Redesigning a minibinder against Terminase, one step at a time

The target is Terminase from Faecalibacterium prausnitzii, possibly a single domain of it, and the binder is an 86-residue minibinder.

Target sequence: MAKRMKTVPTCEKYRQELQEIEDAAKAANCDTNFLYRTTLDRYVTQLDLLTNAQDDMNKNGLTVRKITPRGAEVEVANPAIQIYNQTASAANSTVSTLLRIVQTFKFMAAKADEADEDDEL

Starting binder sequence: GEEEEESEEDYRRIIRQLLEQQKLFDRIMDAFQKFVLRASSNLSKYKRVMRRMEELQETQDPRDVNLEPLEEFLRYLRRELEELAA

A model of the two together, with the target as the first chain:
């Protein structure tokens, strides 16, 4: 069965953080820039993955049953744990990249203003 | 069950795709930040790089990123950095 693309809901848990990032990007005039927008979309997707992994662990617990190649049933760690940990680490890197983008555009804007002010009368 | 296993495979594929994009973006930002810092007094180089970025942006959908033009942009940035170091 093909899995449908889920509608990405507005995540209330992260809404304030995302708004603060958007406000900073608007102040830096980079909110429409493709580097910013693509990285923001990646971050939002990662936040959705974290939510889904947490929901899986809440529903199914920290261990699940698995059939070994020999046919035996064993109890193993819920795969959502690893998904959560990997995604959390990646999300931290992505938000760091968002900050780098915003700060780089702020620096560029400041340098452009200095060039205009240095023009002779 | 099977539904959970298919969902796990989908999640791992998405994670890998996002990681590949992130690595390329980090390399681009490493080069771009160095360029911005080193070319701070060269307005014409700034304008050329920004025009190239605008051209790249017009070809991209943030939800469906094409990595090849981004790799070309990274090579362009690195060439500009080498010229500044010369």
């Amino acid at each position: 069965m093909a899995k449908r693309m889920k509608t990405v809901p507005t995540c209330e848990k992260y809404r304030q953080e995302l708004q603060e990032i958007e406000d900073a990007a608007k102040a830096a005039n980079c909110d429409t820039n493709f580097l910013y927008r693509t990285t923001l979309d990646r971050y939002v997707t990662q936040l959705d993955l974290l939510t889904n992994a947490q929901d899986d662990m809440n529903k199914n617990g920290l261990t699940v049953r698995k059939i070994t190649p020999r046919g035996a049933e064993v109890e193993v760690a819920n795969p959502a744990i690893q998904i959560y940990n990997q995604t959390a680490s990646a999300a931290n890197s992505t938000v760091s990249t968002l900050l780098r983008i915003v700060q780089t555009f702020k620096f560029m804007a400041a340098k452009a203003d200095e060039a205009d002010e240095d023009d002779e009368l | 069950g099977e539904e959970e296993e298919e969902s796990e495979e989908d999640y791992r594929r998405i994670i890998r795709q996002l990681l590949e994009q992130q690595k390329l973006f980090d390399r681009i930002m490493d080069a771009f930040q160095k360029f911005v810092l080193r070319a701070s007094s060269n307005l014409s180089k700034y304008k050329r790089v920004m025009r190239r970025m605008e051209e790249l942006q017009e070809t991209q959908d943030p939800r469906d990123v094409n990595l090849e033009p981004l790799e070309e942009f990274l090579r362009y940035l690195r060439r500009e950095l080498e010229e500044l170091a010369a």

Everything reported here, structures and outcomes alike, was computed by a prediction model, and no binding was measured in a laboratory.

1. The mutations were Q22L, M50I, P62K and L70Y. In the binder's first helix, Gln22 lay against the target's Arg42 and Ser93 and hydrogen-bonded to Thr94. Met50, in the second helix, covered Met108; Pro62, in a loop, sat on Arg37 and Thr38; Leu70, in the third helix, rested on Phe34. Together the changes were predicted to weaken binding greatly, so the starting design remained the running best. Leu22 only grazed its neighbors and Lys62 held no steady contact, while Ile50 and Tyr70 kept theirs. A likely factor is that leucine's side chain cannot hydrogen-bond to Thr94.

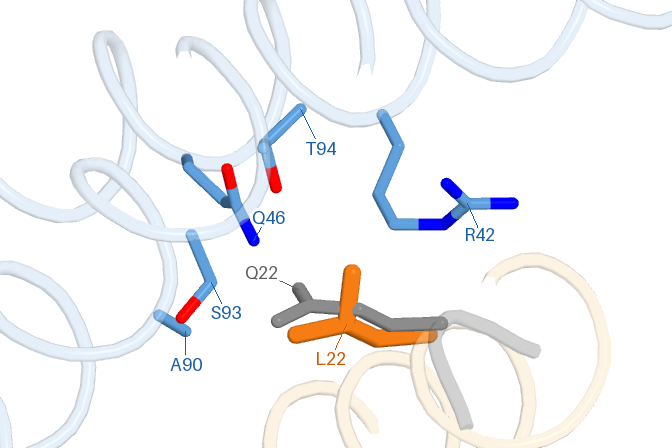
Q22L, with the old side chain in gray, the new one in orange and the target's Arg42, Gln46, Ala90, Ser93 and Thr94 in blue. Only one of the repeated predictions is pictured each time, with dashes for its possible hydrogen bonds; the text goes by what most predictions agree on, which may be fewer bonds.

2. Next came E6K, S40N and M53W. Glu6, in the first helix, brushed the target's Met1, and Ser40, in the following loop, brushed Lys111. Met53, in the second helix, lay against Leu35. The variant scored far below the running best, which was kept. Trp53 reached both Asn33 and Leu35, but nearby the binder's Gln57 lost its hydrogen bond to the backbone of Phe34, and Pro62 lost Thr38. Tryptophan's bulk may have disturbed these neighbors.

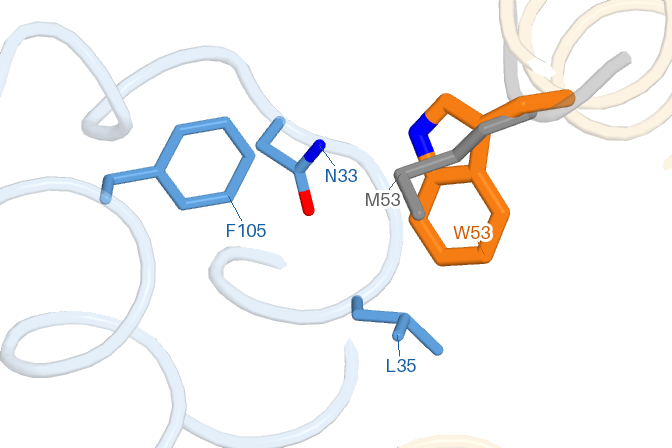
M53W, with the target's Asn33, Leu35 and Phe105.

3. This step combined E8D, M29W and Q57S. Glu8 and Met29 sit in the first helix: Glu8 touched the target's Pro79, while Met29 lay on Arg100 and Ile101 and hydrogen-bonded to Arg100 through its own backbone. Gln57, in the second helix, used its side chain to hydrogen-bond to the backbone of Thr32 and Phe34. Predicted binding was greatly reduced, and the running best stood. Trp29 touched more residues, among them Leu35 and Thr104, yet the binder's Asp26 lost its salt bridge with Arg100. Asp8 lost Pro79, and Ser57 kept only Phe34. Crowding by the large Trp29 is a plausible reason.

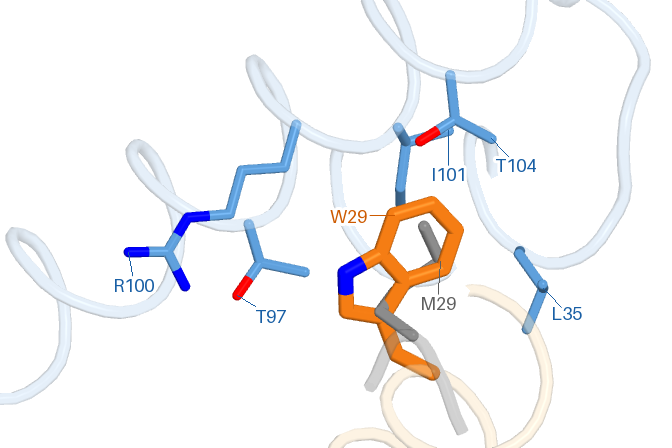
M29W, with the target's Leu35, Thr97, Arg100, Ile101 and Thr104.

4. Three first-helix mutations followed: L18N, F32Y and Q33N. Leu18 covered the target's Arg42 and Thr45, Phe32 lay against Thr104 and Met108, and Gln33 hydrogen-bonded to Arg100 and Thr104. The new version was predicted to bind much more weakly, leaving the running best in place. Asn18 kept Arg42 but not Thr45, Tyr32 exchanged Met108 for Phe105, and Asn33 kept only Thr104. Asparagine is smaller and more polar than leucine, which may explain the poorer cover at position 18.

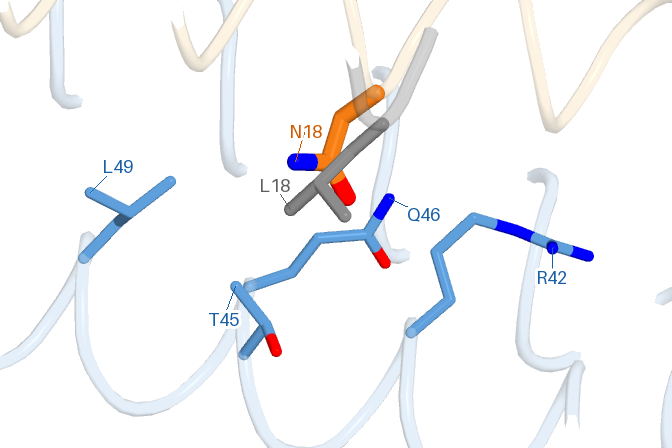
L18N, with the target's Arg42, Thr45, Gln46 and Leu49.

5. The first helix changed again, through D26E, Q33K and V36Q. Asp26 hydrogen-bonded to the target's Thr97 and formed a salt bridge with Arg100, Gln33 hydrogen-bonded to Arg100 and Thr104, and Val36 rested on Phe107 and Met108. Binding was predicted to be far weaker, and none of the three was adopted. Glu26 turned to Ser93 and lost the salt bridge, Lys33 held nothing steadily, and Gln36 kept only Phe107. Lysine's positive charge probably suits a site beside Arg100 badly.

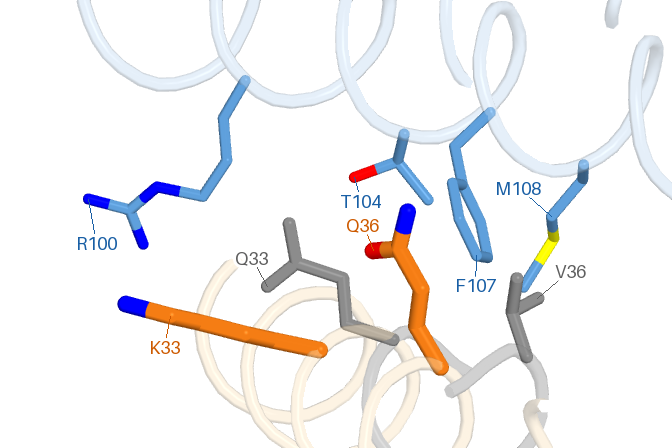
V36Q and Q33K, with the target's Arg100, Thr104, Phe107 and Met108.

6. L18H, V36Q and Q57Y were made together. Leu18 touched the target's Arg42 and Thr45, Val36 touched Phe107 and Met108, and Gln57 hydrogen-bonded to the backbone of Thr32 and Phe34. The combination scored below the running best, clearly though not drastically, and was set aside. His18 kept its contacts and added a hydrogen bond to Gln46. Gln36 lost Phe107, and Tyr57 lay on Thr32 and Phe34 without the hydrogen bonds. One inference is that polar glutamine is a poorer match than valine for the oily pair Phe107 and Met108.

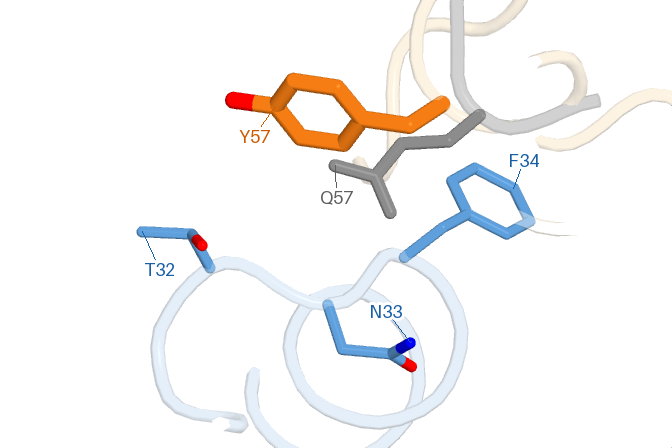
Q57Y, with the target's Thr32, Asn33 and Phe34.

7. The mutations here were S40N, Q57A and L70V. Ser40 only brushed the target's Lys111, Gln57 held the backbone of Thr32 and Phe34, and Leu70 rested on Phe34. Predicted binding fell sharply, and the running best was unchanged. Asn40 still did no more than graze the target, and Val70 stayed on Phe34. Ala57 also touched Phe34 but made no hydrogen bonds; its side chain has no group that could, which is the likeliest weakness visible here.

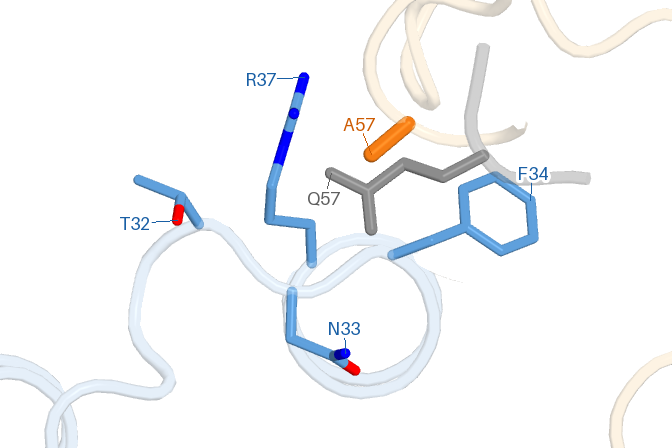
Q57A, with the target's Thr32, Asn33, Phe34 and Arg37.

8. E4P, E8K, D26G and F32M came next. Glu4, in the leading loop, touched nothing steadily. In the first helix, Glu8 met the target's Pro79, Asp26 paired with Arg100 and Thr97, and Phe32 lay on Thr104 and Met108. This version was predicted to bind much more weakly and was not kept. Lys8 lost Pro79, Met32 kept only Met108, and Gly26 reached Arg100 just through its own backbone. Losing the acidic side chain opposite Arg100 probably mattered, though the step cannot separate its four changes.

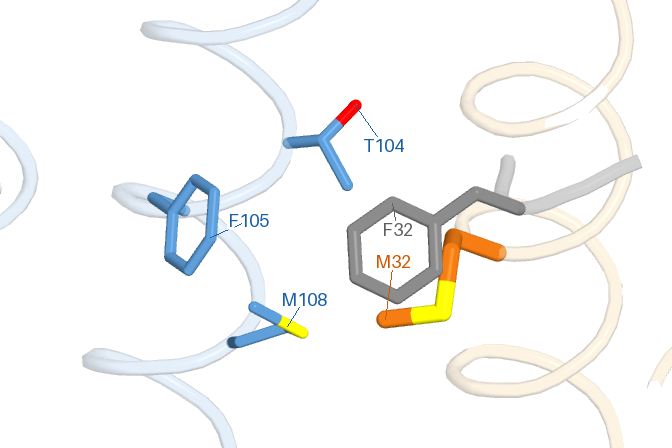
F32M, with the target's Thr104, Phe105 and Met108.

9. I15A, R16E and L70V were introduced together. Ile15, in the first helix, lay against the target's Ile83; Arg16, beside it, had no steady contact; Leu70, in the third helix, rested on Phe34. The trio was predicted to strengthen binding, so Ala15, Glu16 and Val70 were carried forward in a new running best. Ala15 merely brushed Leu49, Gln86 and Thr87, Glu16 touched nothing, and Val70 kept Phe34. Elsewhere, the binder's Gln21 gained a hydrogen bond to Arg42 and Gln22 one to the backbone of Ala90, while Asp26 lost its salt bridge. With gains and losses mixed, the contacts do not settle why the design improved.

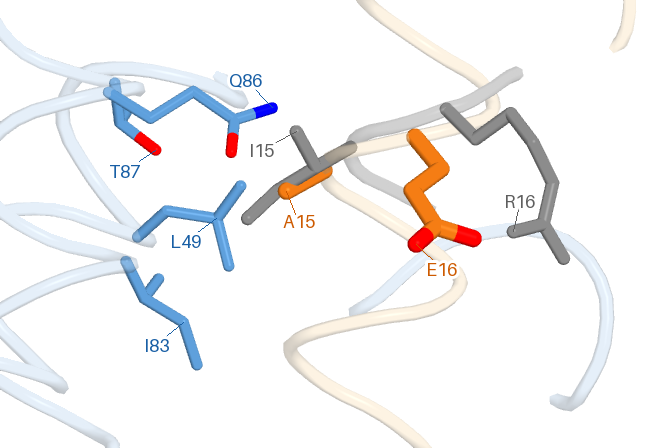
I15A and R16E, with the target's Leu49, Ile83, Gln86 and Thr87.

10. To that design were added Y11K, I14L, M29A and E82A. In the first helix, Tyr11 lay on the target's Met5, Leu49 and Asn52, Ile14 on Met5 and Leu49, and Met29 on Thr97, Arg100 and Ile101. Glu82, in the third helix, touched nothing. Binding was predicted to be tighter, and all four mutations joined the running best. Lys11 kept Leu49 and Asn52 and gained a hydrogen bond to Asn52, Leu14 kept Leu49, and Ala29 kept only Ile101. A smaller residue at position 29 may relieve crowding, but the gain belongs to the group.

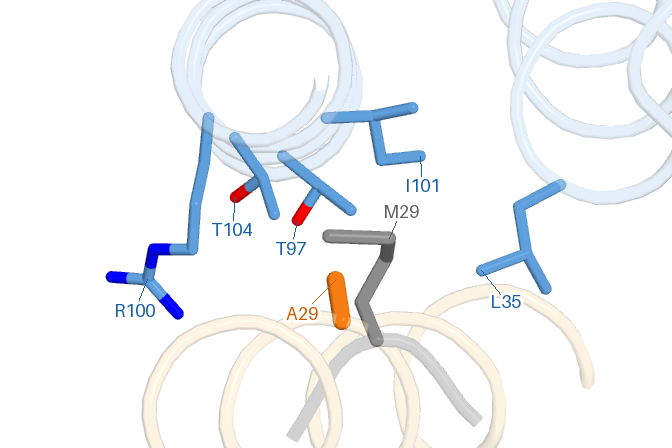
M29A, with the target's Leu35, Thr97, Arg100, Ile101 and Thr104.

11. I28V, L37F, M53K and L56E were tried on the new running best. From the first helix, Ile28 touched the target's Leu35 and Leu37 touched Phe107; from the second, Met53 touched Leu35 and Leu56 touched Phe34. The result scored far below the running best and was dropped. The model gave no trustworthy placement for this variant, so its new contacts cannot be read. Putting charged lysine and glutamate where oily side chains had faced Leu35 and Phe34 is a likely cause.

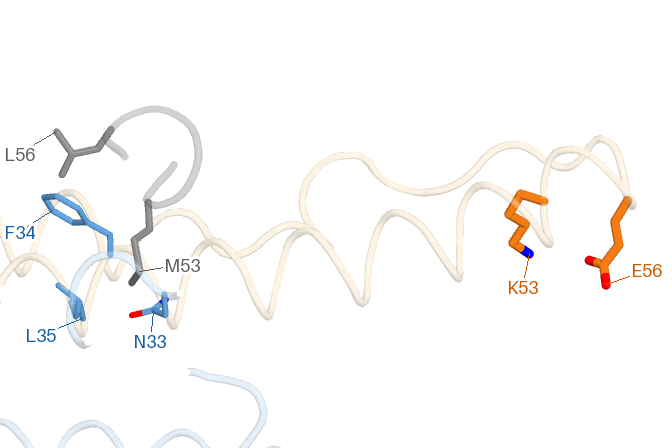
M53K and L56E, laid onto the earlier design's pose, with the target's Asn33, Phe34 and Leu35.

12. The mutations were K11R, L18A, Q22A and R51E. Lys11 held the target's Asn52 and Leu49, and Leu18 covered Arg42, Thr45 and Gln46. Gln22 hydrogen-bonded to Arg42, Ser93, Thr94 and Thr97, while Arg51, in the second helix, touched nothing. Predicted binding was greatly reduced, and the running best remained. Arg11 and Ala18 only skimmed the surface, and Ala22 retained just a contact with Arg42. Alanine cannot replace glutamine's side-chain hydrogen bonds, a probable part of the loss.

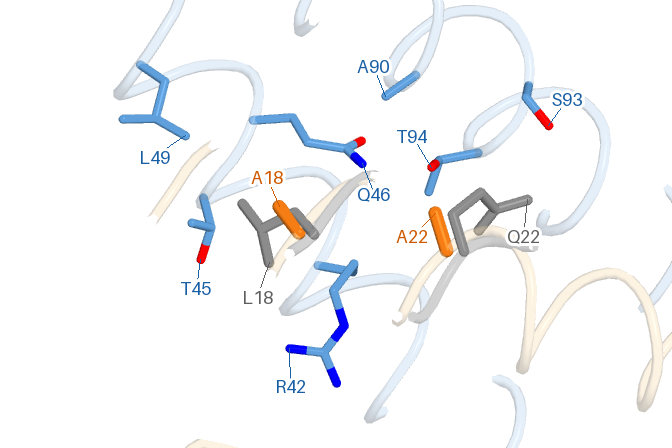
Q22A and L18A, with the target's Arg42, Thr45, Gln46, Leu49, Ala90, Ser93 and Thr94.

13. Four first-helix residues changed through F25H, D26S, A29M and D30Q. Phe25 lay across the target's Phe34, Leu35, Thr38 and Arg42; Asp26 and Asp30 both formed salt bridges with Arg100; Ala29 touched Ile101. The variant was predicted to bind far more weakly and was rejected. His25 kept Arg42 and hydrogen-bonded to Thr38, and Met29 spread over Thr97, Arg100, Ile101 and Thr104. Ser26 and Gln30 only grazed Arg100. Removing two negative charges beside a positive one probably cost binding.

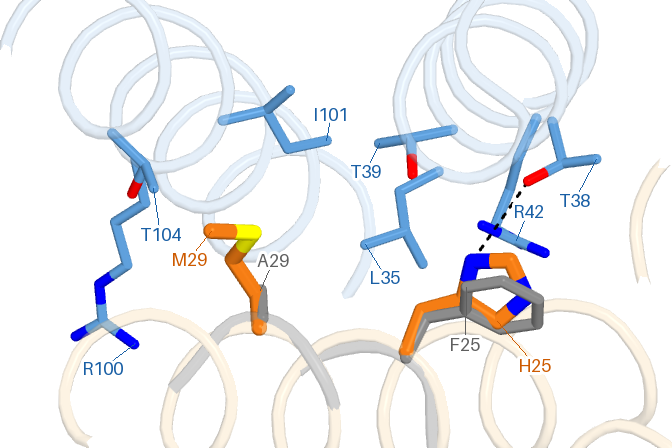
F25H and A29M, with the target's Leu35, Thr38, Thr39, Arg42, Arg100, Ile101 and Thr104.

14. This step made G1S, R12Q and R38A. Arg12, in the first helix, lay on the target's Ile83. Gly1, at the start of the chain, and Arg38, near the end of the first helix, had no steady contact. Predicted binding was essentially unchanged, and the running best was retained without these mutations. Gln12 kept Ile83 and added a hydrogen bond to Gln86, while Ser1 and Ala38 touched nothing. The preserved contact with Ile83 fits the neutral result.

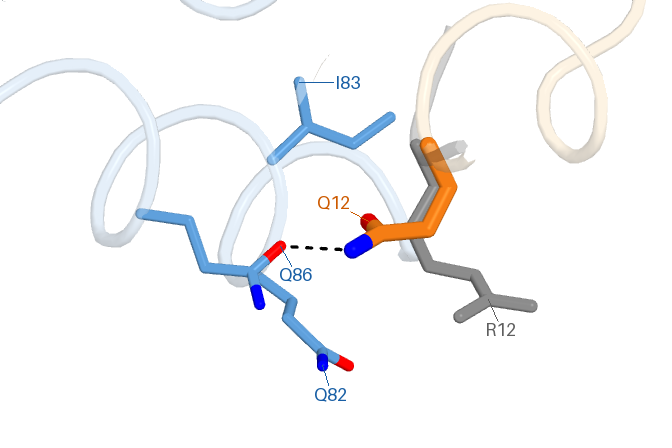
R12Q, with the target's Gln82, Ile83 and Gln86.

15. E9Q, F25V and D26S all fell in the first helix. Glu9 touched nothing, Phe25 covered the target's Phe34, Leu35, Thr38 and Arg42, and Asp26 held Thr97 and Arg100. The set was predicted to weaken binding, a plain loss, and was not carried forward. Gln9 still touched nothing, Val25 only skimmed Leu35, Thr39, Arg42 and Thr97, and Ser26 did little more at Thr97 and Arg100. Valine is smaller than phenylalanine and lacks its aromatic ring, so it probably covers this patch less well.

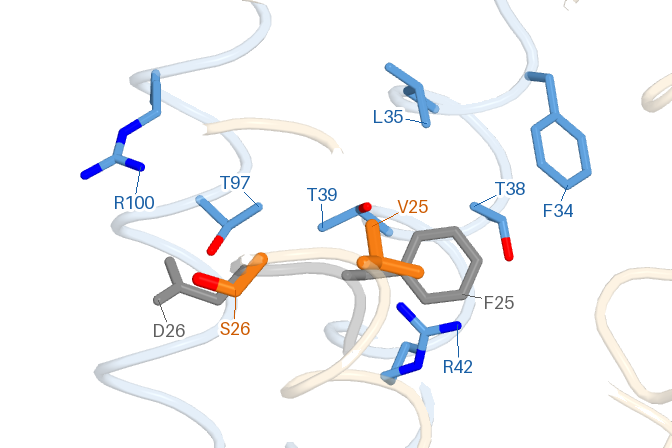
F25V and D26S, with the target's Phe34, Leu35, Thr38, Thr39, Arg42, Thr97 and Arg100.

16. M53F, Q57M, P62K and R63N altered the second helix and the loop after it. Met53 lay on the target's Leu35, Gln57 hydrogen-bonded to the backbone of Thr32 and Phe34, Pro62 sat on Arg37 and Thr38, and Arg63 touched Asp41. The variant scored far below the running best, which stayed as it was. Phe53 and Met57 both contacted Asn33 as well as their earlier partners, but Met57 made no hydrogen bonds and Asn63 lost Asp41. Lys62 came near Arg37, where two positive charges would be expected to repel.

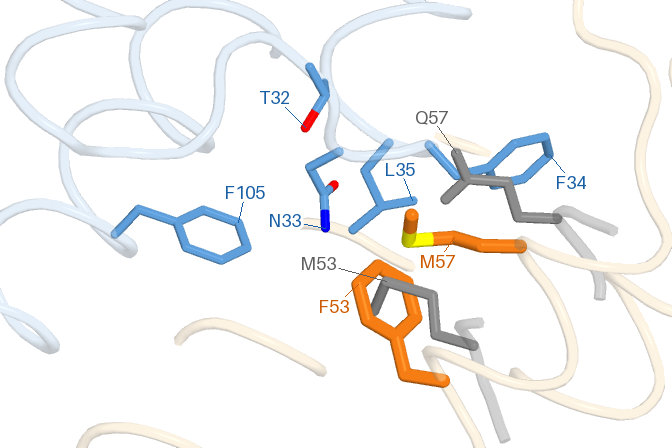
Q57M and M53F, with the target's Thr32, Asn33, Phe34, Leu35 and Phe105.

17. Q21R, F25M, I28V and F32Y returned to the first helix. Gln21 hydrogen-bonded to the target's Arg42, Phe25 covered Phe34, Leu35, Thr38 and Arg42, Ile28 touched Leu35, and Phe32 lay on Leu35, Thr104 and Phe105. Binding was predicted to be much weaker, and the mutations were discarded. Val28 and Tyr32 kept their contacts, whereas Arg21 brushed Arg42 and Met25 brushed Thr38 and Arg42. Arginine facing arginine is a likely source of repulsion.

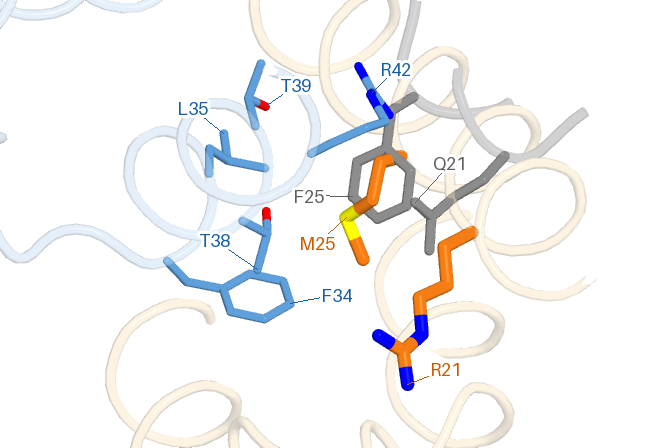
F25M and Q21R, with the target's Phe34, Leu35, Thr38, Thr39 and Arg42.

18. Here Q21V, A29M, F32Q and M53Y were combined. Gln21 hydrogen-bonded to the target's Arg42, Ala29 touched Ile101, Phe32 lay on Leu35, Thr104 and Phe105, and Met53 lay on Leu35. Predicted binding dropped heavily, so the running best held. Again the model offered no reliable placement, and new contacts cannot be described. Polar glutamine in place of phenylalanine, next to oily Leu35 and Phe105, may be part of the problem.

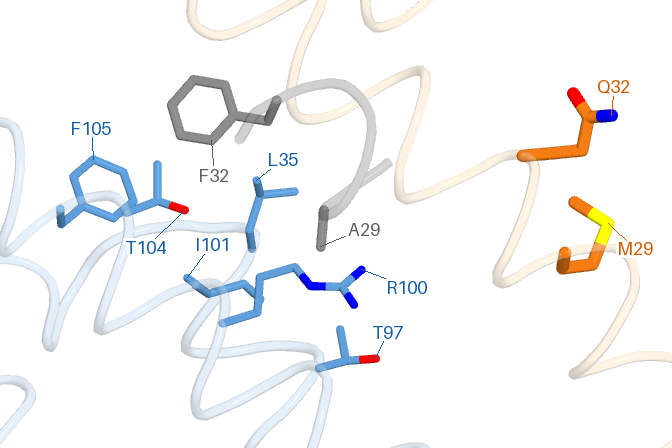
F32Q and A29M, laid onto the earlier design's pose, with the target's Leu35, Thr97, Arg100, Ile101, Thr104 and Phe105.

19. E5D, Q22T, Q33T and L56W were tested together. Glu5 touched nothing, Gln22 hydrogen-bonded to the target's Arg42, Ser93, Thr94 and Thr97, Gln33 lay on Arg100, and Leu56 rested on Phe34. The design was predicted to bind far more weakly and was not adopted. Thr22 hydrogen-bonded to Gln46 and Thr94 but lost Arg42 and Thr97; Thr33 traded Arg100 for a hydrogen bond to Thr104; Trp56 touched Phe34 and Leu35. Threonine's shorter side chain probably cannot serve as many partners as glutamine.

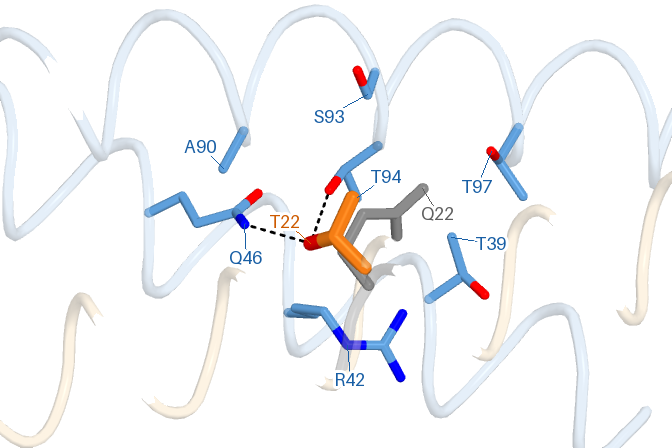
Q22T, with the target's Thr39, Arg42, Gln46, Ala90, Ser93, Thr94 and Thr97.

The overall best was the design from step 10, which differs from the start by Y11K, I14L, I15A, R16E, M29A, L70V and E82A.

Final binder sequence: GEEEEESEEDKRRLAEQLLEQQKLFDRIADAFQKFVLRASSNLSKYKRVMRRMEELQETQDPRDVNLEPVEEFLRYLRRELAELAA

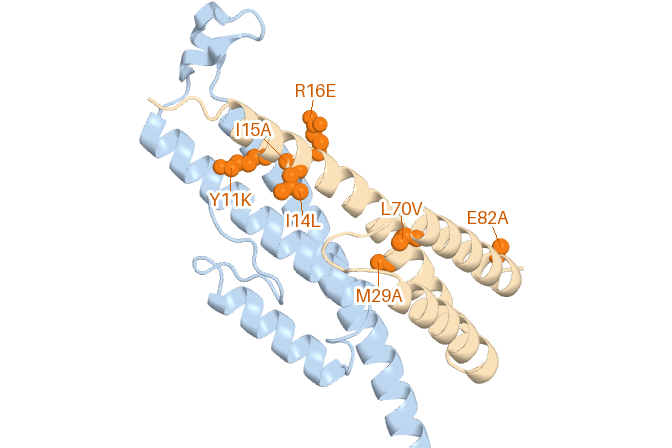
The whole final complex, with the target in pale blue, the binder in pale orange and the side chains that differ from the start as orange spheres.

What this target wants from a binder, as far as the predictions go, is a first helix that combines oily cover with a few well-placed polar groups. Because mutations were always made in groups, each lesson is a tendency, not a proven single effect.

The predictions favor glutamine at position 22, where it can hydrogen-bond around the target's Arg42, Ser93, Thr94 and Thr97; leucine, alanine and threonine all appeared in weaker designs. They favor aspartate at 26 facing Arg100, since glutamate, glycine and serine all came with losses, and probably aspartate at 30 as well. Added positive charge looks unwise near Arg42, Arg37 or Arg100, as Q21R, P62K and Q33K suggest.

Oily side chains suit the target's Leu35, Phe34, Thr104, Phe105, Phe107 and Met108. That means phenylalanine at 25 and 32, valine at 36, methionine at 53 and leucine at 56. Bigger is not better: tryptophan at 53 or 56 came with large predicted losses. At 29 the small alanine arrived with an improvement, while tryptophan, and a return to methionine, came with losses.

Glutamine at 57, reaching the backbone of Thr32 and Phe34, also seems worth keeping, since serine, tyrosine, alanine and methionine all accompanied weaker predictions. Position 12 looks more tolerant, provided contact with Ile83 survives. Alanine at 15 and lysine at 11 belong to the improved designs, though their separate contributions remain unknown.